Mutating a minibinder against a DUF4440 domain-containing protein

The starting design was a 75-residue minibinder, modelled with two helices lying against a DUF4440 domain-containing protein from Actinomycetes.

Target sequence: MTEIRTADAAERAAILALEATRQQALVDGDLDTLARIFDDRLVHIHAPGVVHDKAMLLEHVGTRRAYRSIERGGLDIRVVGDVAIVTGPIVNELANPDGSMRTQQGVVTQVVVRGASDEAGAGADAAWRFLNFQLTPRGDEVWGKVPSEQRTTAEPAEPAAAVDSAGEAAR

Starting binder sequence: MRRRKPTQAEIASAILDLAFAHEALKEGAPPERVRRMLREIRRLYPNVDPRRDPEIREVFKKDPEIFRELLRLLG

The two are predicted to dock like this:
Amino acid sequence: MTEIRTADAAERAAILALEATRQQALVDGDLDTLARIFDDRLVHIHAPGVVHDKAMLLEHVGTRRAYRSIERGGLDIRVVGDVAIVTGPIVNELANPDGSMRTQQGVVTQVVVRGASDEAGAGADAAWRFLNFQLTPRGDEVWGKVPSEQRTTAEPAEPAAAVDSAGEAAR
Amino acid sequence: MRRRKPTQAEIASAILDLAFAHEALKEGAPPERVRRMLREIRRLYPNVDPRRDPEIREVFKKDPEIFRELLRLLG
């Protein structure tokens, strides 16, 4: 039986770099990069429960260019053979079709895989690719602020320490 | 303008935006905001017809009252 374990330092660094690449490519609408890092078998489950395969997600990113910023908190990374399970928080700043903005918060489970997918002759450790993404939403969303209203929304990010000292004191 | 058959990817992309509009309506967003979202969805996906697409009907079948209202606002 293949044992599940915590990612080693090299695996963790590679997977964090992969996730950083995904974030930048989504914000930039860089479809070529996304096509490279998404496995052809990708399943992406959006917050409202809509499911995209790779082609569907690439079409949506290219059409909507919705991502303005993506933030992740601490990521737990566990490995079983050539599969890794990545779990952790996310905050997306997204543009709605009408130009208003929304903040999407949640916890994400991602599955990444490695294998012999490199070009002939690359030969090294196979690059990690995304196989699954599922976001479980948290918190209330305010439906849209017009661009002028978005300036009155100050810094959204409170440090994790502030949460520990104030709102989550009993925890 | 002549409407071609939409690709599966176009339909799936439209479904996601329709799902967000559907949630906004369900959560009590002002109807004028939802109409604006739907106008943009129509512009972004000119070959997708939410009234006739069987996949869109299937996705929203569990909330038919809200989906009917969404279609009324779509115009």
């Amino acid at each position: 039986m293949t044992e599940i374990r915590t990612a080693d330092a090299a695996e963790r660094a590679a997977i964090l770099a992969l996730e950083a690449t995904r974030q930048q490519a989504l914000v930039d609408g860089d479809l070529d990069t996304l096509a490279r890092i998404f496995d052809d078998r990708l399943v992406h489950i959006h917050a409202p429960g809509v499911v995209h395969d790779k082609a569907m997600l690439l079409e949506h990113v290219g059409t909507r260019r919705a991502y303005r910023s993506i933030e992740r908190g601490g990521l737990d990374i566990r490995v079983v053979g050539d599969v890794a399970i990545v779990t952790g928080p996310i905050v997306n700043e997204l543009a709605n079709p009408d130009g208003s903005m929304r903040t999407q918060q949640g916890v994400v489970t991602q599955v990444v895989v490695r294998g012999a997918s490199d070009e002939a002759g690359a030969g090294a450790d196979a690059a990690w690719r995304f196989l699954n993404f599922q976001l479980t939403p948290r918190g209330d969303e305010v439906w849209g602020k017009v661009p002028s209203e978005q300036r009155t929304t100050a810094e959204p990010a409170e440090p994790a320490a502030a949460v520990d000292s104030a709102g989550e004191a009993a925890r | 303008m002549r409407r071609r058959k939409p690709t599966q990817a176009e339909i799936a992309s439209a479904i996601l935006d329709l799902a967000f509009a559907h949630e906004a309506l369900k959560e009590g967003a002002p109807p004028e905001r939802v109409r604006r979202m739907l106008r943009e969805i129509r512009r972004l996906y000119p070959n997708v017809d939410p009234r006739r697409d069987p996949e869109i009907r299937e996705v929203f079948k569990k909330d038919p009252e809200i989906f009917r209202e969404l279609l009324r606002l779509l115009g």

The binder's first helix made most of the contacts. Its L16 nestled among target H46, P48, V50, H52 and H60, flanked by I15 on target V50 and A19 on target P48. The second helix lay along the target loop carrying P97 and D98. All structures and binding outcomes here were computed with a model, and none was measured. Each design mutated the running best, initially the starting binder, and was compared with it.

The first design carried Y45F, in the loop after the binder's second helix, where the tyrosine rested on target T63. Predicted binding was much weaker, and the model could no longer place the binder reliably. Phenylalanine lacks only the hydroxyl, so that group may have mattered, although the contacts did not show how.

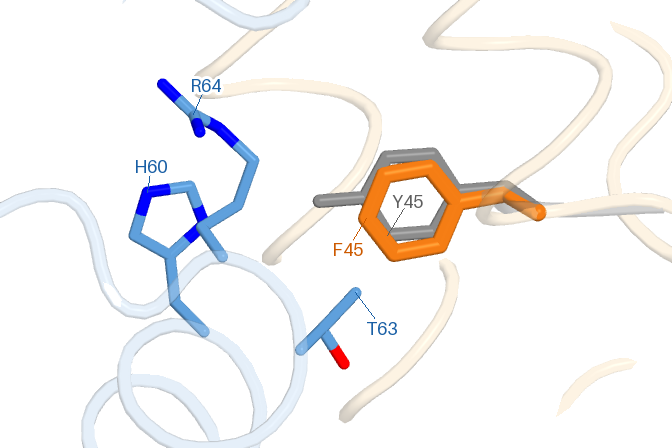
Y45F is overlaid on the earlier pose near target H60, T63 and R64, with the old side chain gray, the new one orange and target residues blue. Each close-up shows one of several predicted models, with close polar atoms joined by dashes; the text follows the consensus of the predictions, so the two can differ.

Next came E23A+Y45F, which altered the same tyrosine along with a first-helix glutamate lying against target P48. The pair was predicted to destabilize the complex severely, leaving its arrangement uncertain. Since Y45F had done this alone, little could be learned about E23A.

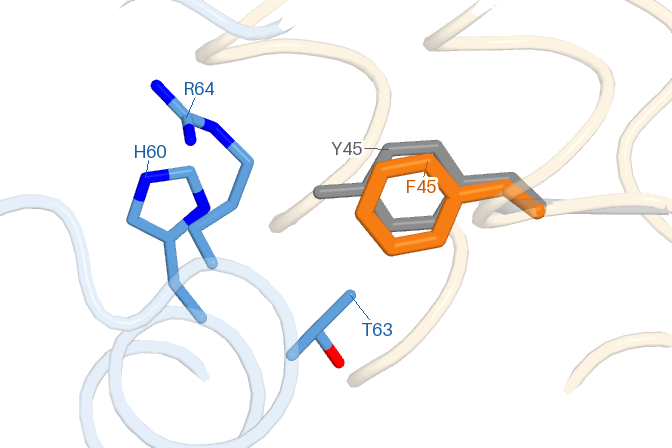
Y45F is overlaid on the earlier pose beside target H60, T63 and R64.

A12L+R36F changed a residue in each helix. A12 had touched target M56 and made a backbone hydrogen bond to target H52, while R36 formed a salt bridge with target D98. The modelled interface deteriorated sharply, and the binder shifted. L12 met target V50, H52 and M56 without the hydrogen bond, and F36 touched D98 but could not pair with its charge. Added bulk, lost polar bonds or both could have been responsible.

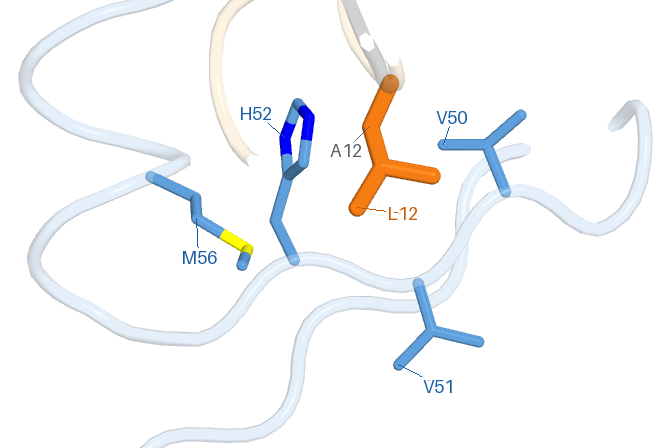
A12L is shown with target V50, V51, H52 and M56, the old binder overlaid on the new pose.

D17V+A24Y lay within the first helix. D17 had rested against target P97 and formed a salt bridge with target R64, whereas A24 had no consistent partner. The mutations were expected to reduce affinity greatly, and no dependable binding arrangement emerged. Valine cannot balance arginine's charge, a plausible cause, though the added tyrosine was never tested separately.

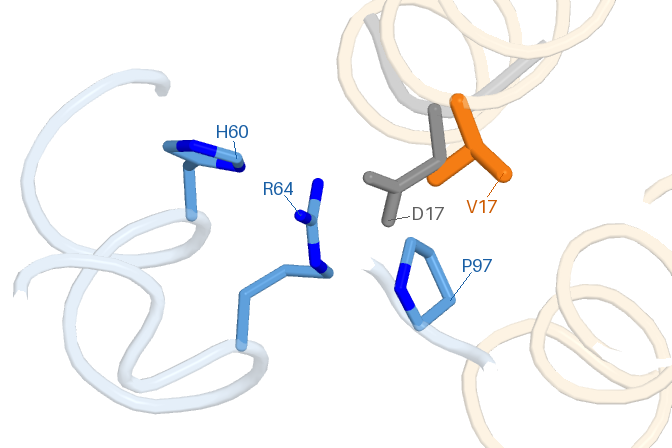
D17V is shown with target H60, R64 and P97.

E10D shortened a first-helix acid that sat close to another negative charge, target E59. Predicted binding was weaker. The aspartate remained near E59, so the repulsion was unrelieved. The contacts did not explain the decline, but aspartate is generally less comfortable in a helix than glutamate.

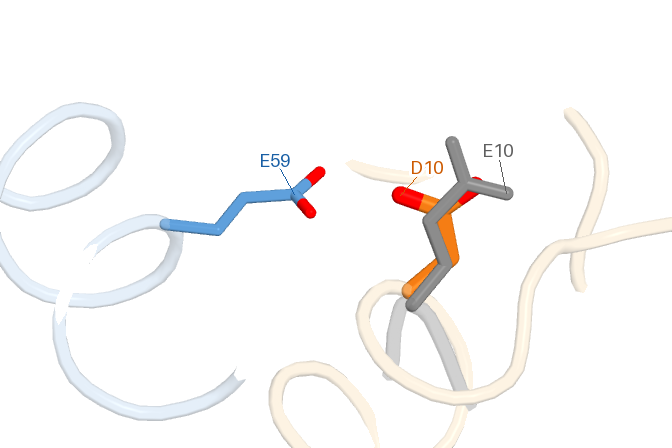
E10D is shown beside target E59, the old binder overlaid on the new pose.

L44Y+Y45Q replaced the residues where the second helix gave way to a loop, both of which leaned on target T63. The modelled interface deteriorated badly, with no well-defined position for the binder. This again suggested a need for tyrosine at 45, although a larger residue at 44 might also have interfered.

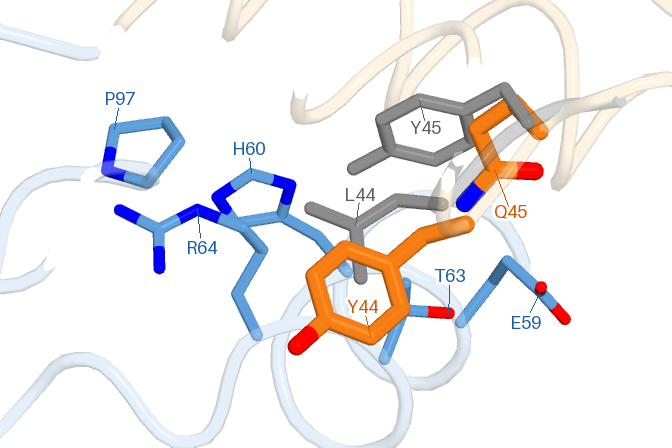
L44Y+Y45Q is overlaid on the earlier pose near target E59, H60, T63, R64 and P97.

E27Y+L44A enlarged a first-helix residue with no regular target contact and trimmed the leucine on target T63. It was predicted to destabilize the complex. Y27 reached target V146, while A44 only grazed target R64. Binder D17 took over from S13 in hydrogen bonding to target H60, and binder L16 lost target P48. The new peripheral contact apparently did not make up for disturbance at the center.

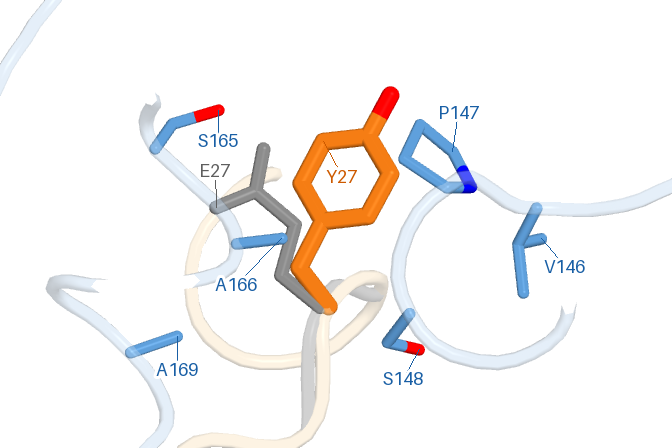
E27Y is shown with target V146, P147, S148 and nearby residues, the old binder overlaid on the new pose.

S13E changed the small first-helix residue that sat against target H60 and hydrogen bonded to it. Predicted binding became far weaker, and the model found no convincing fit. Glutamate can also hydrogen bond to histidine, but it was probably too long for this space, and its charge may have added to the cost.

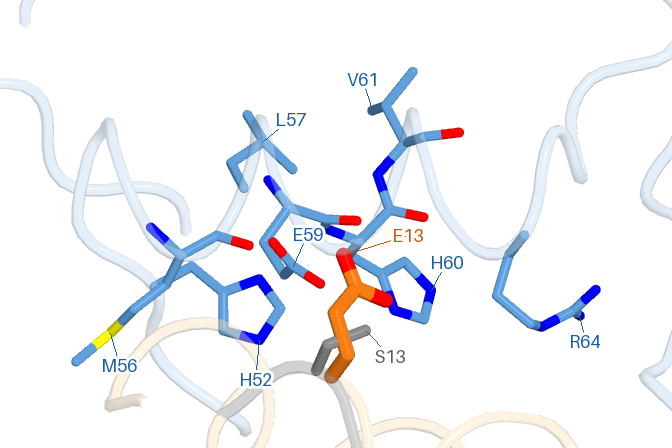
S13E is overlaid on the earlier pose among target residues including H52, M56, E59 and H60.

Q8Y+E10D combined mutations early in the first helix, where Q8 brushed target M56 and E10 lay near target E59. The pair was expected to reduce affinity substantially, and the binder's placement became uncertain. E10D alone had been less damaging, so the tyrosine likely added a penalty, at least in this combination.

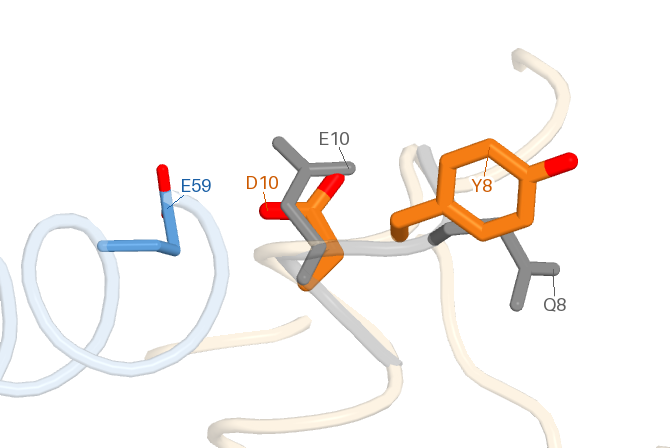
Q8Y+E10D is overlaid on the earlier pose near target E59.

F20Y added a hydroxyl to the first-helix ring that lay against target P48 and R102. Predicted binding was stronger, and this design became the running best. The tyrosine kept those contacts and gained a hydrogen bond to Q104 on a target strand. The likely advantage was that it reached a polar partner without giving up the ring's fit.

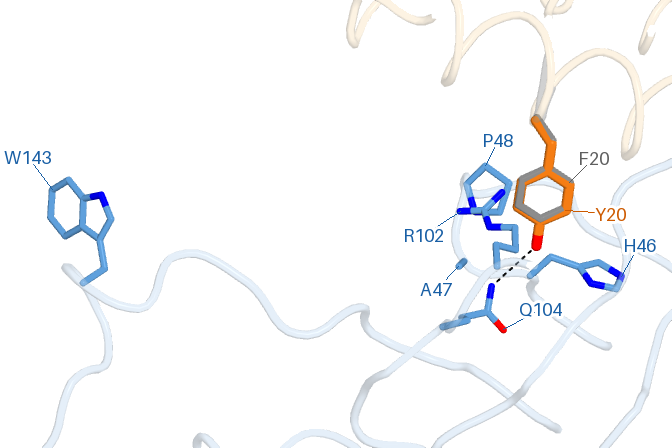
F20Y is shown among target residues including P48, R102 and Q104.

On that background, S13Y put an aromatic ring in place of the serine bonded to target H60. The modelled interface deteriorated greatly, and the binder had no reliable placement. Glutamate and tyrosine differ in charge but both outsize serine, making crowding the simplest explanation for both results.

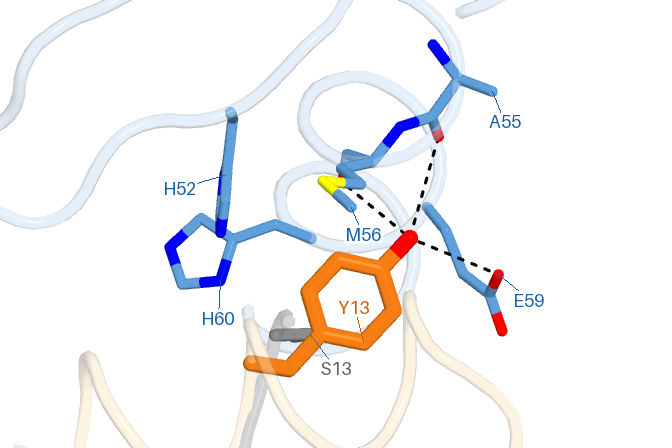
S13Y is shown with target H52, A55, M56, E59 and H60.

Y20Q+E40Y exchanged the tyrosine contacting target P48, R102 and Q104, together with a second-helix glutamate lying on target P97 and D98. It was predicted to destabilize the complex heavily, and the model could not settle on an arrangement. Glutamine lacks a broad ring to lay against proline, and tyrosine at 40 may have crowded the target loop. Their effects could not be separated.

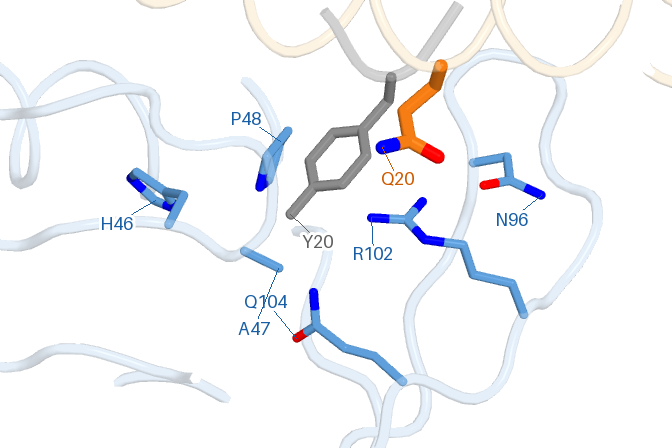
Y20Q is shown among target residues including P48, R102 and Q104.

D17N+I41A neutralized the salt-bridge partner of target R64 and shortened a second-helix isoleucine. Both original residues touched target P97. Predicted binding was much weaker, with the binder's position left in doubt. Both designs that removed the charge at 17 had fared poorly, consistent with an important salt bridge, but here the lost nonpolar contact with P97 could equally have been the cause.

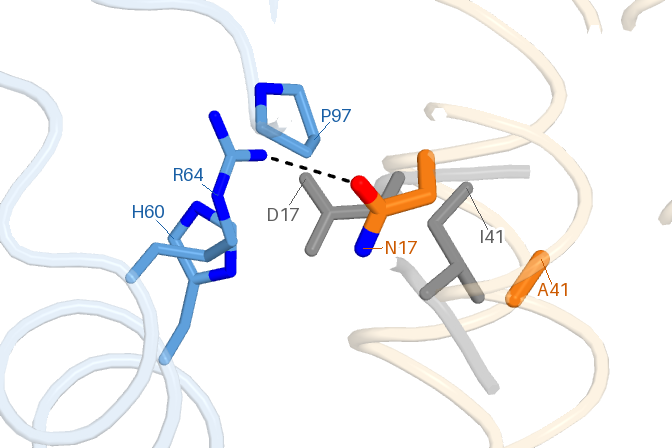
D17N+I41A is shown with target H60, R64 and P97.

A9S+E27A changed opposite ends of the first helix, where A9 touched target E59 and E27 had no lasting contact. The pair was expected to enhance affinity and joined F20Y in the running best. S9 hydrogen bonded to E59 and touched target M56, while A27 skimmed target W143. Binder S13 gained a hydrogen bond to target H52, as binder A12 let go of H52 and M56, and L16 of H52. The gain could have come from either mutation, perhaps through this resettling of the helix.

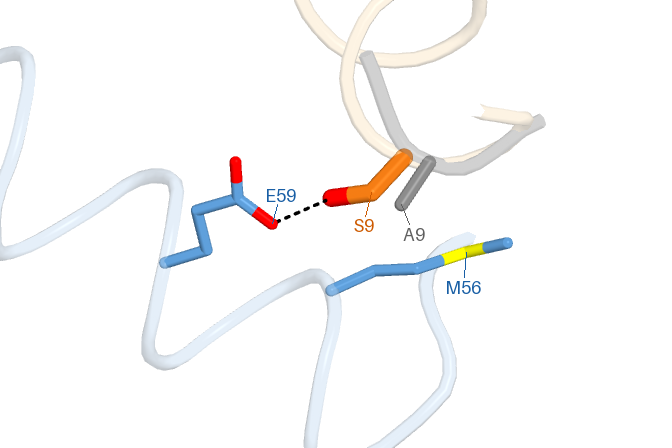
A9S is shown with target M56 and E59, the old binder overlaid on the new pose.

I11L+E40A altered a first-helix residue with no consistent target contact and the glutamate on target P97 and D98. The modelled interface improved, and both mutations were carried into the running best. L11 still had no regular partner, while A40 kept the loop contacts. Removing a negative charge beside D98 plausibly eased repulsion, although leucine might also have helped by favoring the helix.

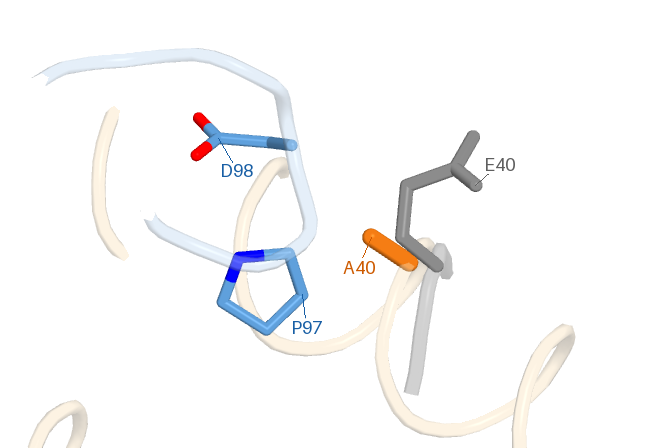
E40A is shown with target P97 and D98.

S9A restored the original alanine in place of the serine that touched target M56 and hydrogen bonded to target E59. Predicted binding was essentially unchanged, and the running best kept S9. Alanine held the M56 contact without the hydrogen bond. That bond therefore seemed to be worth little, hinting that E27A had supplied the earlier gain.

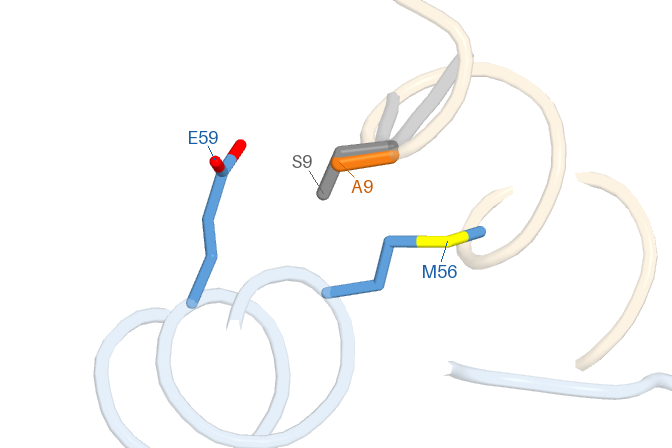
S9A is shown with target M56 and E59.

A40R placed a long, positive side chain where alanine met target P97 and D98. It was expected to reduce affinity and was not kept. Despite its complementary charge, R40 touched P97 but not D98. Binder R36 also lost its close fit against D98, and binder L44 lost a contact it had acquired with P97. The arginine's bulk probably disturbed how the second helix sat on this loop.

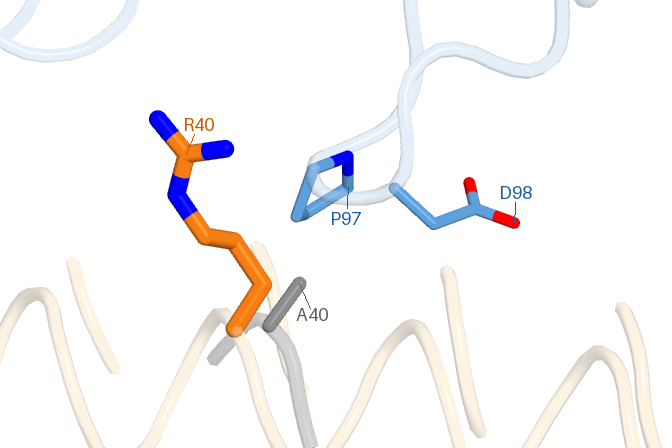
A40R is shown with target P97 and D98.

The best design overall carried A9S+I11L+F20Y+E27A+E40A. Its predicted binding was far stronger than that of the starting design, and its interface was modelled with confidence.

Final binder sequence: MRRRKPTQSELASAILDLAYAHEALKAGAPPERVRRMLRAIRRLYPNVDPRRDPEIREVFKKDPEIFRELLRLLG

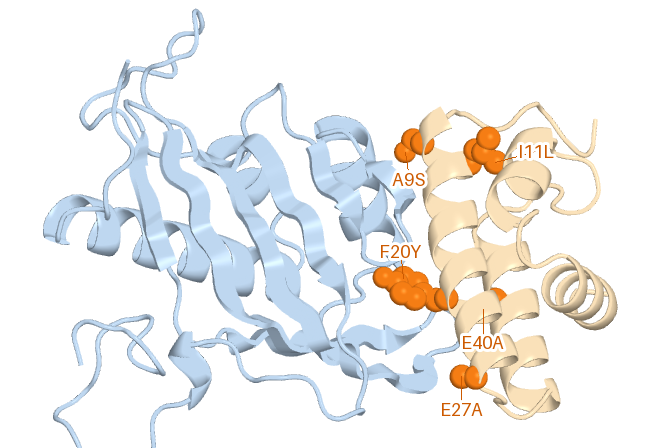
The final complex is shown with the target pale blue, the binder pale orange and side chains that differ from the start as orange spheres.

Against this target, the predictions favored a first helix with nonpolar I15, L16 and A19 covering the patch around target P48 and V50. Binder position 13 suited a small serine bonding to target H52 and H60, and position 20 a tyrosine that lay on target P48 and R102 while reaching Q104. Position 9 accepted serine or alanine. The best design also kept the salt bridges from binder D17 to target R64 and from binder R36 to target D98, though neither was tested alone.

On the binder's second helix, the predictions favored nonpolar I41 and L44 against target P97, with a small, uncharged residue at 40. They argued against larger side chains at 13, arginine at 40, aspartate at 10 and, less certainly, bulk at 8 or 12. They also favored leaving binder Y45 intact, even though it made no steady target contact in the final model.